# Binder interface on dethiobiotin synthetase

The binder covers a stretch of helices and adjoining loops on dethiobiotin synthetase, a biotin biosynthesis enzyme, here from an unclassified Actinoplanes. This surface mixes nonpolar side chains with polar ones, including several arginines. The binder is a helical miniprotein of 63 residues.

Target sequence: MQIAVIGPNTEASDQDLADAAYIGREIARRGAVLLTGGLGGVMRAATDGAVGVGGTAVSLAPGAHHQNSLEQNPGATVVIPTGIGQMRNVLLVRSAHAVISVGCNWGTLTEIGLAPRDGKPTVCLRPWPIDTGAVRARRPTTVTTAEAAVEAAFRELASGA

Starting binder: SLEEEFYKAMEELRELAEKKEKAGELDEDMARAAAEAFFSAFDAEMSLEDAIKSLKEAIEKIQ

Predicted structure:
């Protein structure tokens, strides 16, 4: 099972970073593979958390150069230098069986939007408070703790598998 | 393709919203319009044509 963790690169709060590290650790402890966009902030914290307990973390990096991509998230077990910039978010979401977001910015919001259209279970930890109105298809689950995010994601995997 | 057009519109709106926010030029109405357009992308029952139209309307409002 492959779980993507998304969230702010440079704007992440200390709480977001701590929560991302916890989530990365728990993904690894439960035998799943962590996927990230290969940059800093939430992505790096989740990577360090997963690798810190012997897990696998895959970077889908925006750039074309392996060494540069590795340096942006040096903890990653596998680095894929996609060379397609922000469009790698499509690959990230498609590669995942579930998506967990930690915090929010405009980039994170676009990634949250991609996951439901692809039919991916999506769990949002402290997203921006946006009225989703009459959205009927797959709505993201919103949670307030990192523990709840992990439980919700793995519950979705068990019921959707 | 419509799918490529959709992803381009999403990226264009994201870039524009970030640029305006960093410049202090993104007011509440603009931010709400951008966020609402992104949430049309959540609705898998909305056609790609309608989602693209919504994204482009938000881009025009923010520019």
């Amino acid at each position: 099972m492959q779980i993507a963790v998304i969230g702010p690169n440079t704007e992440a709060s200390d709480q977001d970073l701590a929560d991302a590290a916890y989530i990365g650790r728990e993904i690894a402890r439960r035998g799943a593979v962590l996927l990230t966009g290969g940059l800093g902030g939430v992505m790096r914290a989740a990577t360090d958390g997963a690798v810190g307990v012997g897990g696998t973390a895959v970077s889908l990096a925006p750039g074309a150069h392996h060494q540069n991509s590795l340096e942006q998230n040096p903890g990653a077990t596998v680095v894929i230098p996609t060379g397609i910039g922000q469009m790698r978010n499509v690959l990230l979401v498609r590669s995942a069986h579930a998506v967990i977001s930690v915090g929010c910015n405009w980039g994170t919001l676009t990634e949250i939007g991609l996951a439901p259209r692809d039919g991916k279970p999506t769990v949002c930890l402290r997203p921006w408070p946006i009225d989703t109105g009459a959205v009927r298809a797959r709505r993201p689950t919103t949670v307030t703790t990192a523990e709840a995010a992990v439980e919700a994601a793995f519950r979705e995997l068990a019921s959707g598998a | 393709s419509l799918e490529e057009e959709f992803y381009k519109a999403m990226e264009e709106l994201r870039e524009l919203a970030e640029k305006k926010e960093k410049a202090g030029e993104l007011d509440e109405d603009m931010a709400r319009a951008a966020a609402e357009a992104f949430f049309s992308a959540f609705d898998a029952e909305m056609s790609l044509e309608d989602a693209i139209k919504s994204l482009k309307e938000a881009i025009e409002k923010i520019q």

All structures here are predicted, and every binding outcome is computed from them rather than measured. Each mutant is built on the working design, the best one so far, and compared with it. At first this is the starting binder, which the prediction cannot place reliably on the target.

## The binder's helices and the loop after helix 2

If the binder takes on A34V in helix 2 and E45L in the following loop, its engagement with the target will likely be impaired. Both replacements add nonpolar bulk, and one removes a negative charge. Neither version has a dependable pose, so contacts cannot explain the decline or assign it to either change.

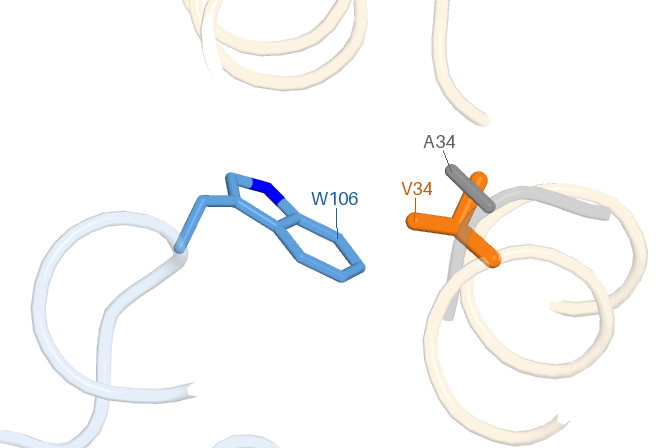
A34V near target W106, with the old side chain in gray, the new one in orange and the target in blue, as in all close-ups. Here and below, any dashes link polar atoms that lie close in one sampled model; the discussion ignores those that don't recur across predictions.

Next come E11D in helix 1 and F39K in helix 2. Together they leave predicted binding about the same. One shortens an acidic side chain and the other trades an aromatic ring for a positive charge, but the placement stays uncertain.

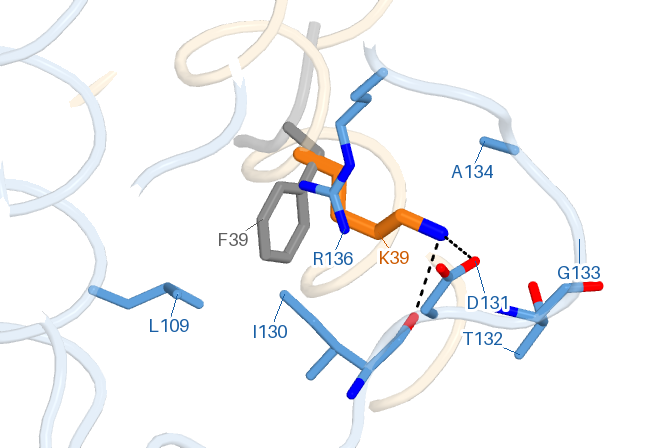
F39K with target L109, I130, D131 and R136.

Another mutant carries E21Q and A35Y, and roughly matches the working design in predicted binding. Removing a charge from helix 1 and adding a large ring to helix 2 yields no settled interface.

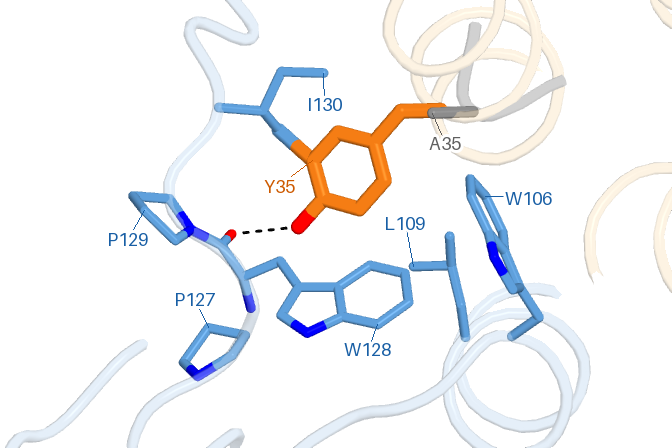
A35Y with target W106, L109, W128 and I130.

Computationally, the binder carrying F39K alone binds comparably to the working design. With no trustworthy pose for either residue, this says little about what position 39 needs in a formed complex.

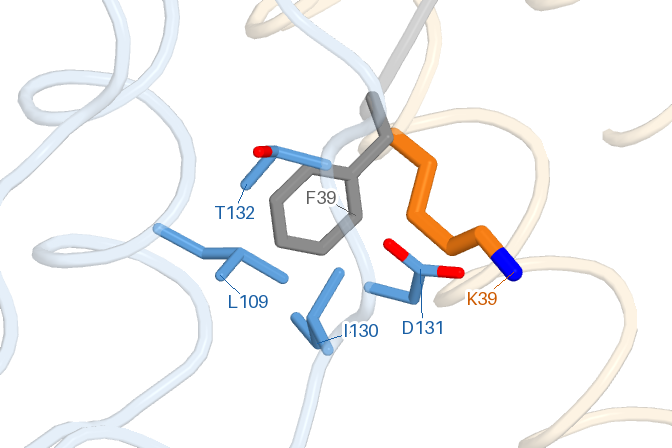
F39K with target L109, I130, D131 and T132.

For the binder carrying F42M, predicted association is on par with the working design. A flexible nonpolar chain replaces a rigid ring at the end of helix 2, and the binder still has no definite position.

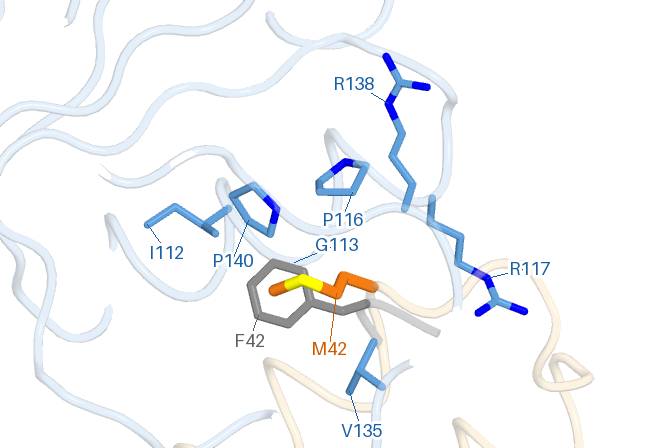
F42M with target I112, G113, P116, R117, V135 and P140.

When A17L is introduced in helix 1, the modelled complex is about as stable as before. The larger side chain brings no contacts that can be trusted.

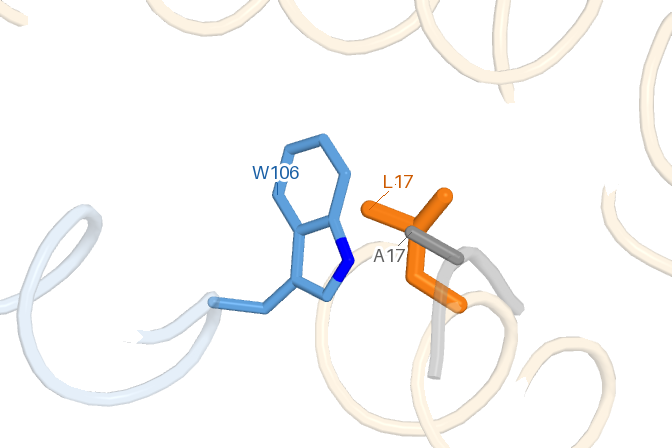
A17L beside target W106.

If the binder takes on A35I, its engagement will likely stay as it is. Like tyrosine before it, isoleucine enlarges this helix 2 position without settling the pose. None of the replacements so far is kept.

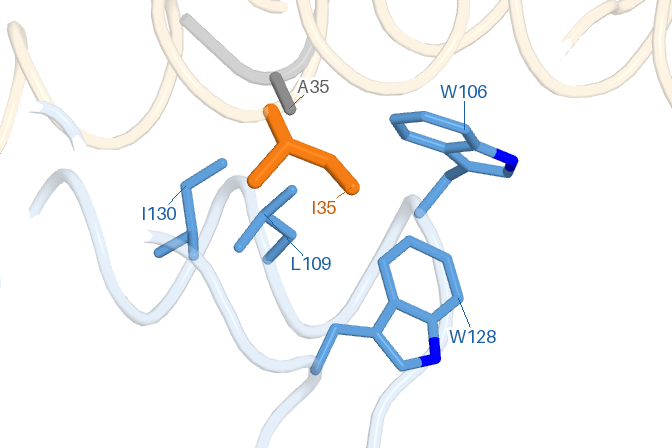
A35I with target W106, L109, W128 and I130.

## Helix 1 and the loop that follows it

Consider E11F. It helps predicted binding. The binder now has a credible pose, in which its F11 rests against target Q86 and M87. A ring can bury itself against methionine and the carbon portion of glutamine, whereas an acid pays to shed its water. That may be why neither glutamate nor aspartate supports a pose here. E11F joins the working design.

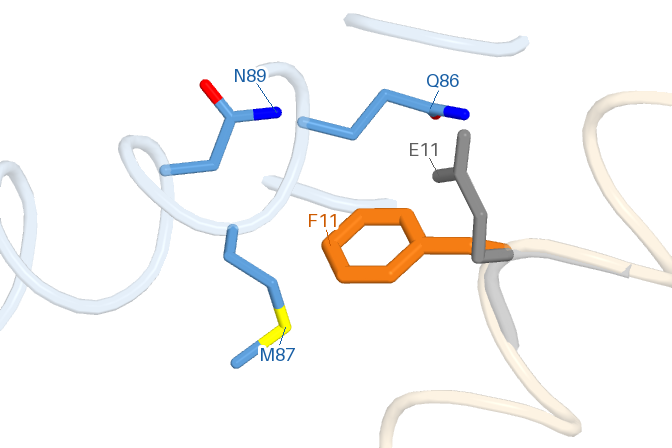
E11F with target Q86, M87 and N89.

A17L returns on this new background and about equals the working design in predicted binding. Alanine and leucine both lie against target W106. With leucine, binder R14, E18 and E21 lose their contacts with that tryptophan. Meanwhile binder F11 reaches target T110, F42 reaches target I112, and R14 forms a salt bridge with target E111. The gains and losses appear to cancel, and A17 stays.

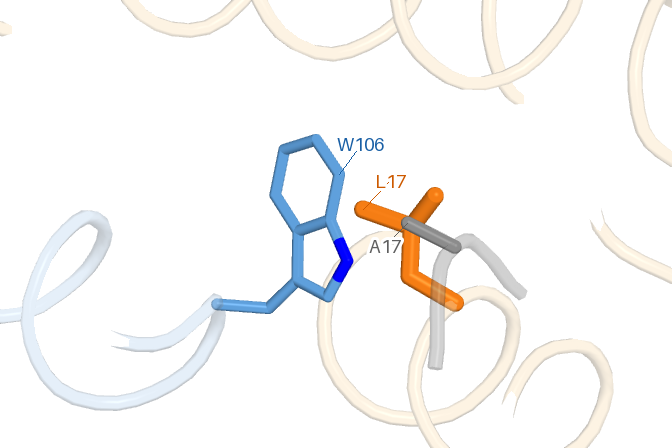
A17L and the target's W106.

Computationally, the binder carrying L26I and S40G binds much like the working design. In the loop between helices 1 and 2, L26 sits against target W106, which isoleucine only grazes. In helix 2, glycine gives up the faint contact of S40 with target V135. Target T110 gains binder F11 as a neighbor and loses R14. These shifts seem to matter little overall, and neither replacement is kept.

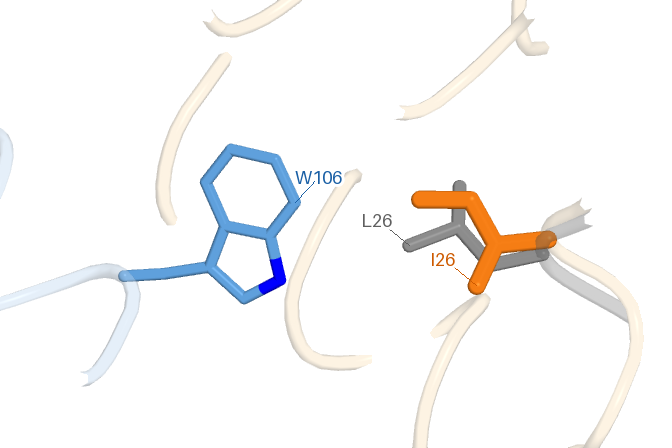
L26I beside target W106.

## The contact face of helix 2

For the binder carrying F42M, now alongside F11, predicted association is strongly favored over the working design. F42 lies against target T110 and G113. M42 keeps G113 and extends to I112, P116, V135 and P140, while its backbone hydrogen-bonds to that of target R117. Binder D43 also settles against target R136 and bonds to its backbone, and F11 picks up T110.

Methionine probably bends into a nonpolar recess that the rigid ring cannot enter. The same replacement makes no difference in the starting binder, so its benefit seems to depend on F11 establishing the pose. F42M is carried forward.

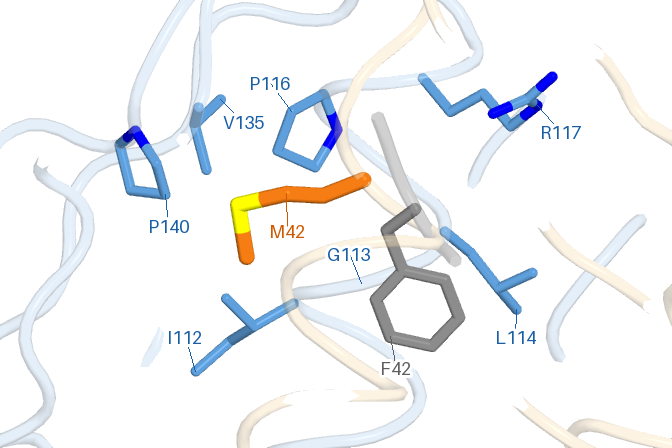
F42M with target I112, G113, P116, R117, V135 and P140.

When F38D is introduced, the complex is predicted to be far weaker. Binder F38 covers target W106, L109 and T110, and with aspartate there is no longer a reliable pose. The likely cause is that a small charged group both leaves a cavity and suits this largely nonpolar patch poorly. F38 stays.

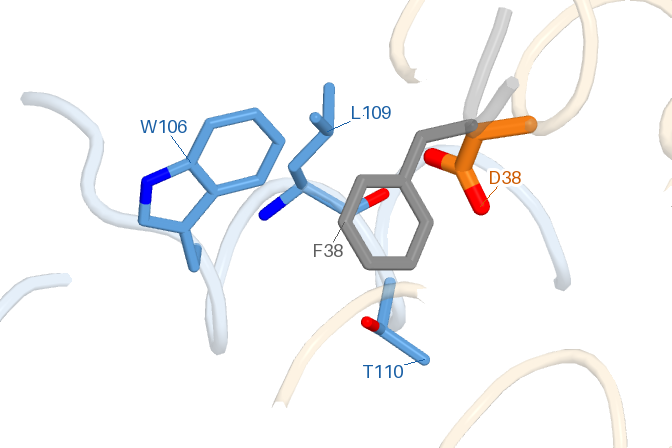
F38D with target W106, L109 and T110.

## Helix 1 and the far end of helix 2

If the binder takes on R14E, its engagement will likely be preserved. Binder R14 hydrogen-bonds to target Q86 and lies along Q86, W106, G107 and T110. Glutamate keeps the bond, adds one to T110 and retains the packing except against Q86. Since reversing the charge has so little effect, reach and hydrogen bonding seem more relevant here than the sign of the charge. The working design is unchanged.

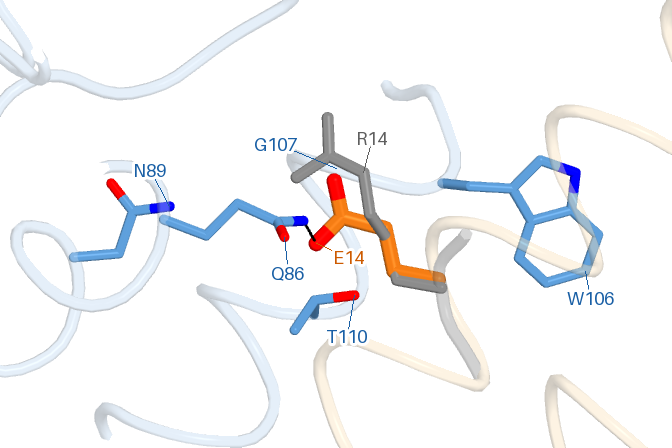
R14E with target Q86, W106, G107 and T110.

Now take F6S with M46Y. The pair badly hurts predicted binding. In the working design, F6 of helix 1 leans on target R117, and the backbone of loop residue M46 hydrogen-bonds to the same arginine. The mutant has no dependable pose. Serine cannot cover an arginine as a ring does, and tyrosine may disturb the loop, but their effects cannot be separated. Both are dropped.

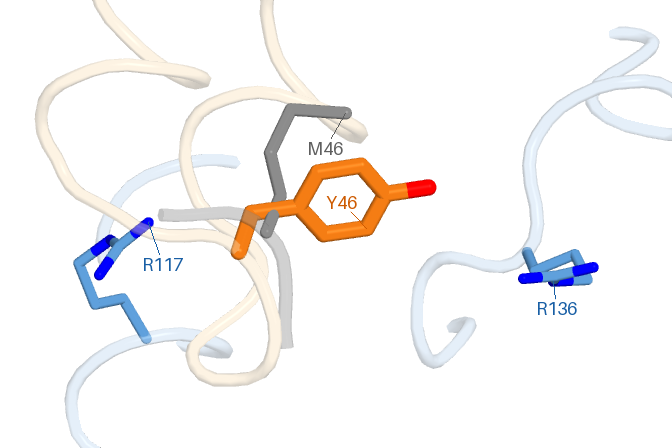
M46Y with target R117 and R136.

The mutant carrying Y7F falls short of the working design in predicted binding. Either ring at this helix 1 position nestles against target M87, V90 and L114, but only tyrosine hydrogen-bonds to target R94. The residues differ by just a hydroxyl, so that bond is the likely explanation. Y7 is retained.

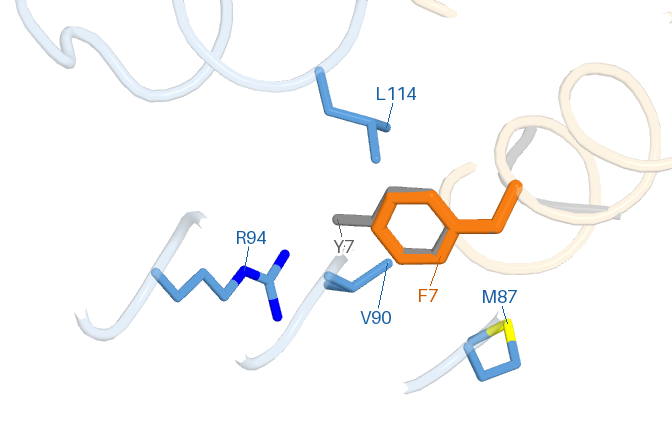
Y7F with target M87, V90, R94 and L114.

Computationally, the binder carrying R14Q and A41V binds more favorably than the working design. Q14 hydrogen-bonds to target Q86 and T110 and lies against W106, G107 and T110, giving up arginine's packing on Q86. In helix 2, V41 keeps alanine's backbone bond to target R117. Binder F6 gains target L114 and A35 gains W106, while E15 loses a hydrogen bond to Q86.

Glutamate makes the same contacts at position 14 without a predicted gain, so these alone do not explain the result. The neutral amide, the valine or both could be responsible. Both enter the working design.

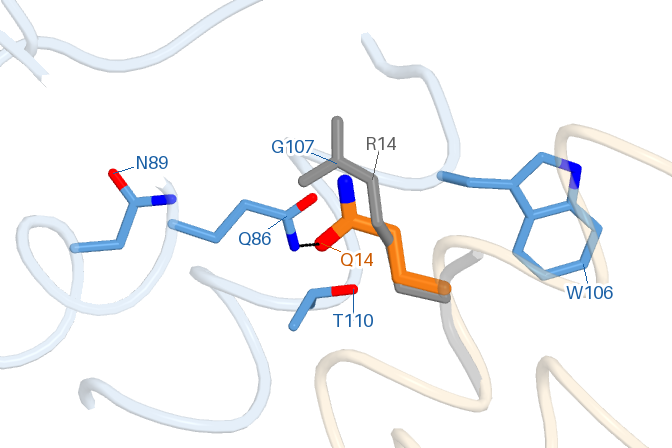
R14Q with target Q86, W106, G107 and T110.

For the binder carrying M42V, predicted association is strongly disfavored relative to the working design. Valine still touches target G113, P116 and V135, but loses P140 and the backbone bond with R117. Binder F6 and F11 also slip off target L114, although A35 gains I130. Valine is probably too short and branched to seat as methionine does, so nonpolar character alone seems insufficient. M42 stays.

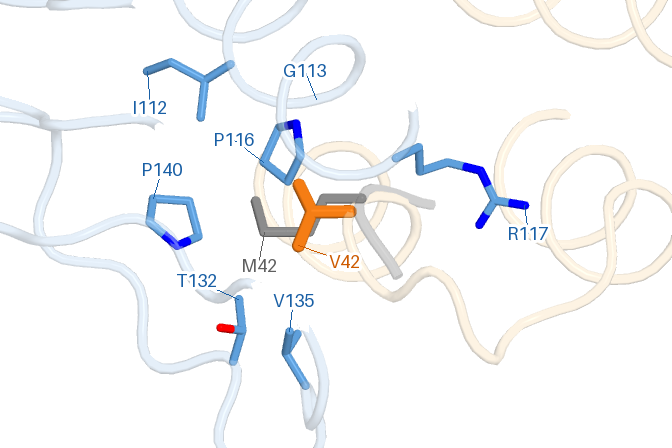
M42V with target G113, P116, R117, V135 and P140.

When F6K and M46V are introduced, the modelled complex is much weaker. Binder F6 lies against target L114 and R117, whereas lysine brings a positive charge close to that arginine. V46 preserves the backbone bond to R117. Binder E3 loses its salt bridge with target R94, F11 leaves L114, and A35 shifts from W106 to I130. Lost packing and repulsion at position 6 are plausible causes, though neither replacement is tested alone. Neither is kept.

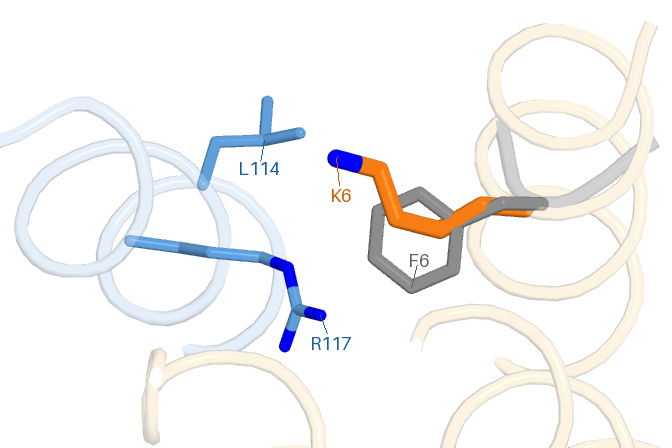
F6K with target L114 and R117.

## The interface as a whole

The best design overall carries E11F, R14Q, A41V and F42M. It is predicted to bind far better than the starting binder, with a confidently modelled interface.

Final binder: SLEEEFYKAMFELQELAEKKEKAGELDEDMARAAAEAFFSVMDAEMSLEDAIKSLKEAIEKIQ

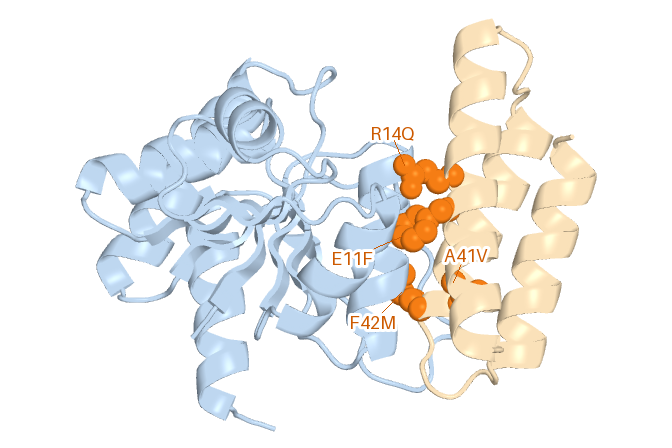
The final complex, with the target in pale blue, the binder in pale orange and side chains that differ from the start as orange spheres.

The predictions favor nonpolar anchors on both contacting helices. Binder position 11 suits an aromatic ring against target Q86, M87 and V90. Position 38 suits another over W106, L109 and T110. Position 42 prefers long, flexible methionine, which reaches P116, V135 and P140, to phenylalanine or valine. Phenylalanine at 6, against L114 and R117, also looks worth keeping, though it is only ever changed together with M46.

Around these anchors, the models favor tyrosine at 7 for its bond to target R94, and glutamine at 14 paired with valine at 41. Binder E3 forms a salt bridge with target R94, D43 and E45 do so with R136, and the backbone around positions 41 to 46 holds R117. The predictions argue against an acid at 11 or 38, a short branched residue at 42, removal of the Y7 hydroxyl and, less certainly, a positive charge beside target R117.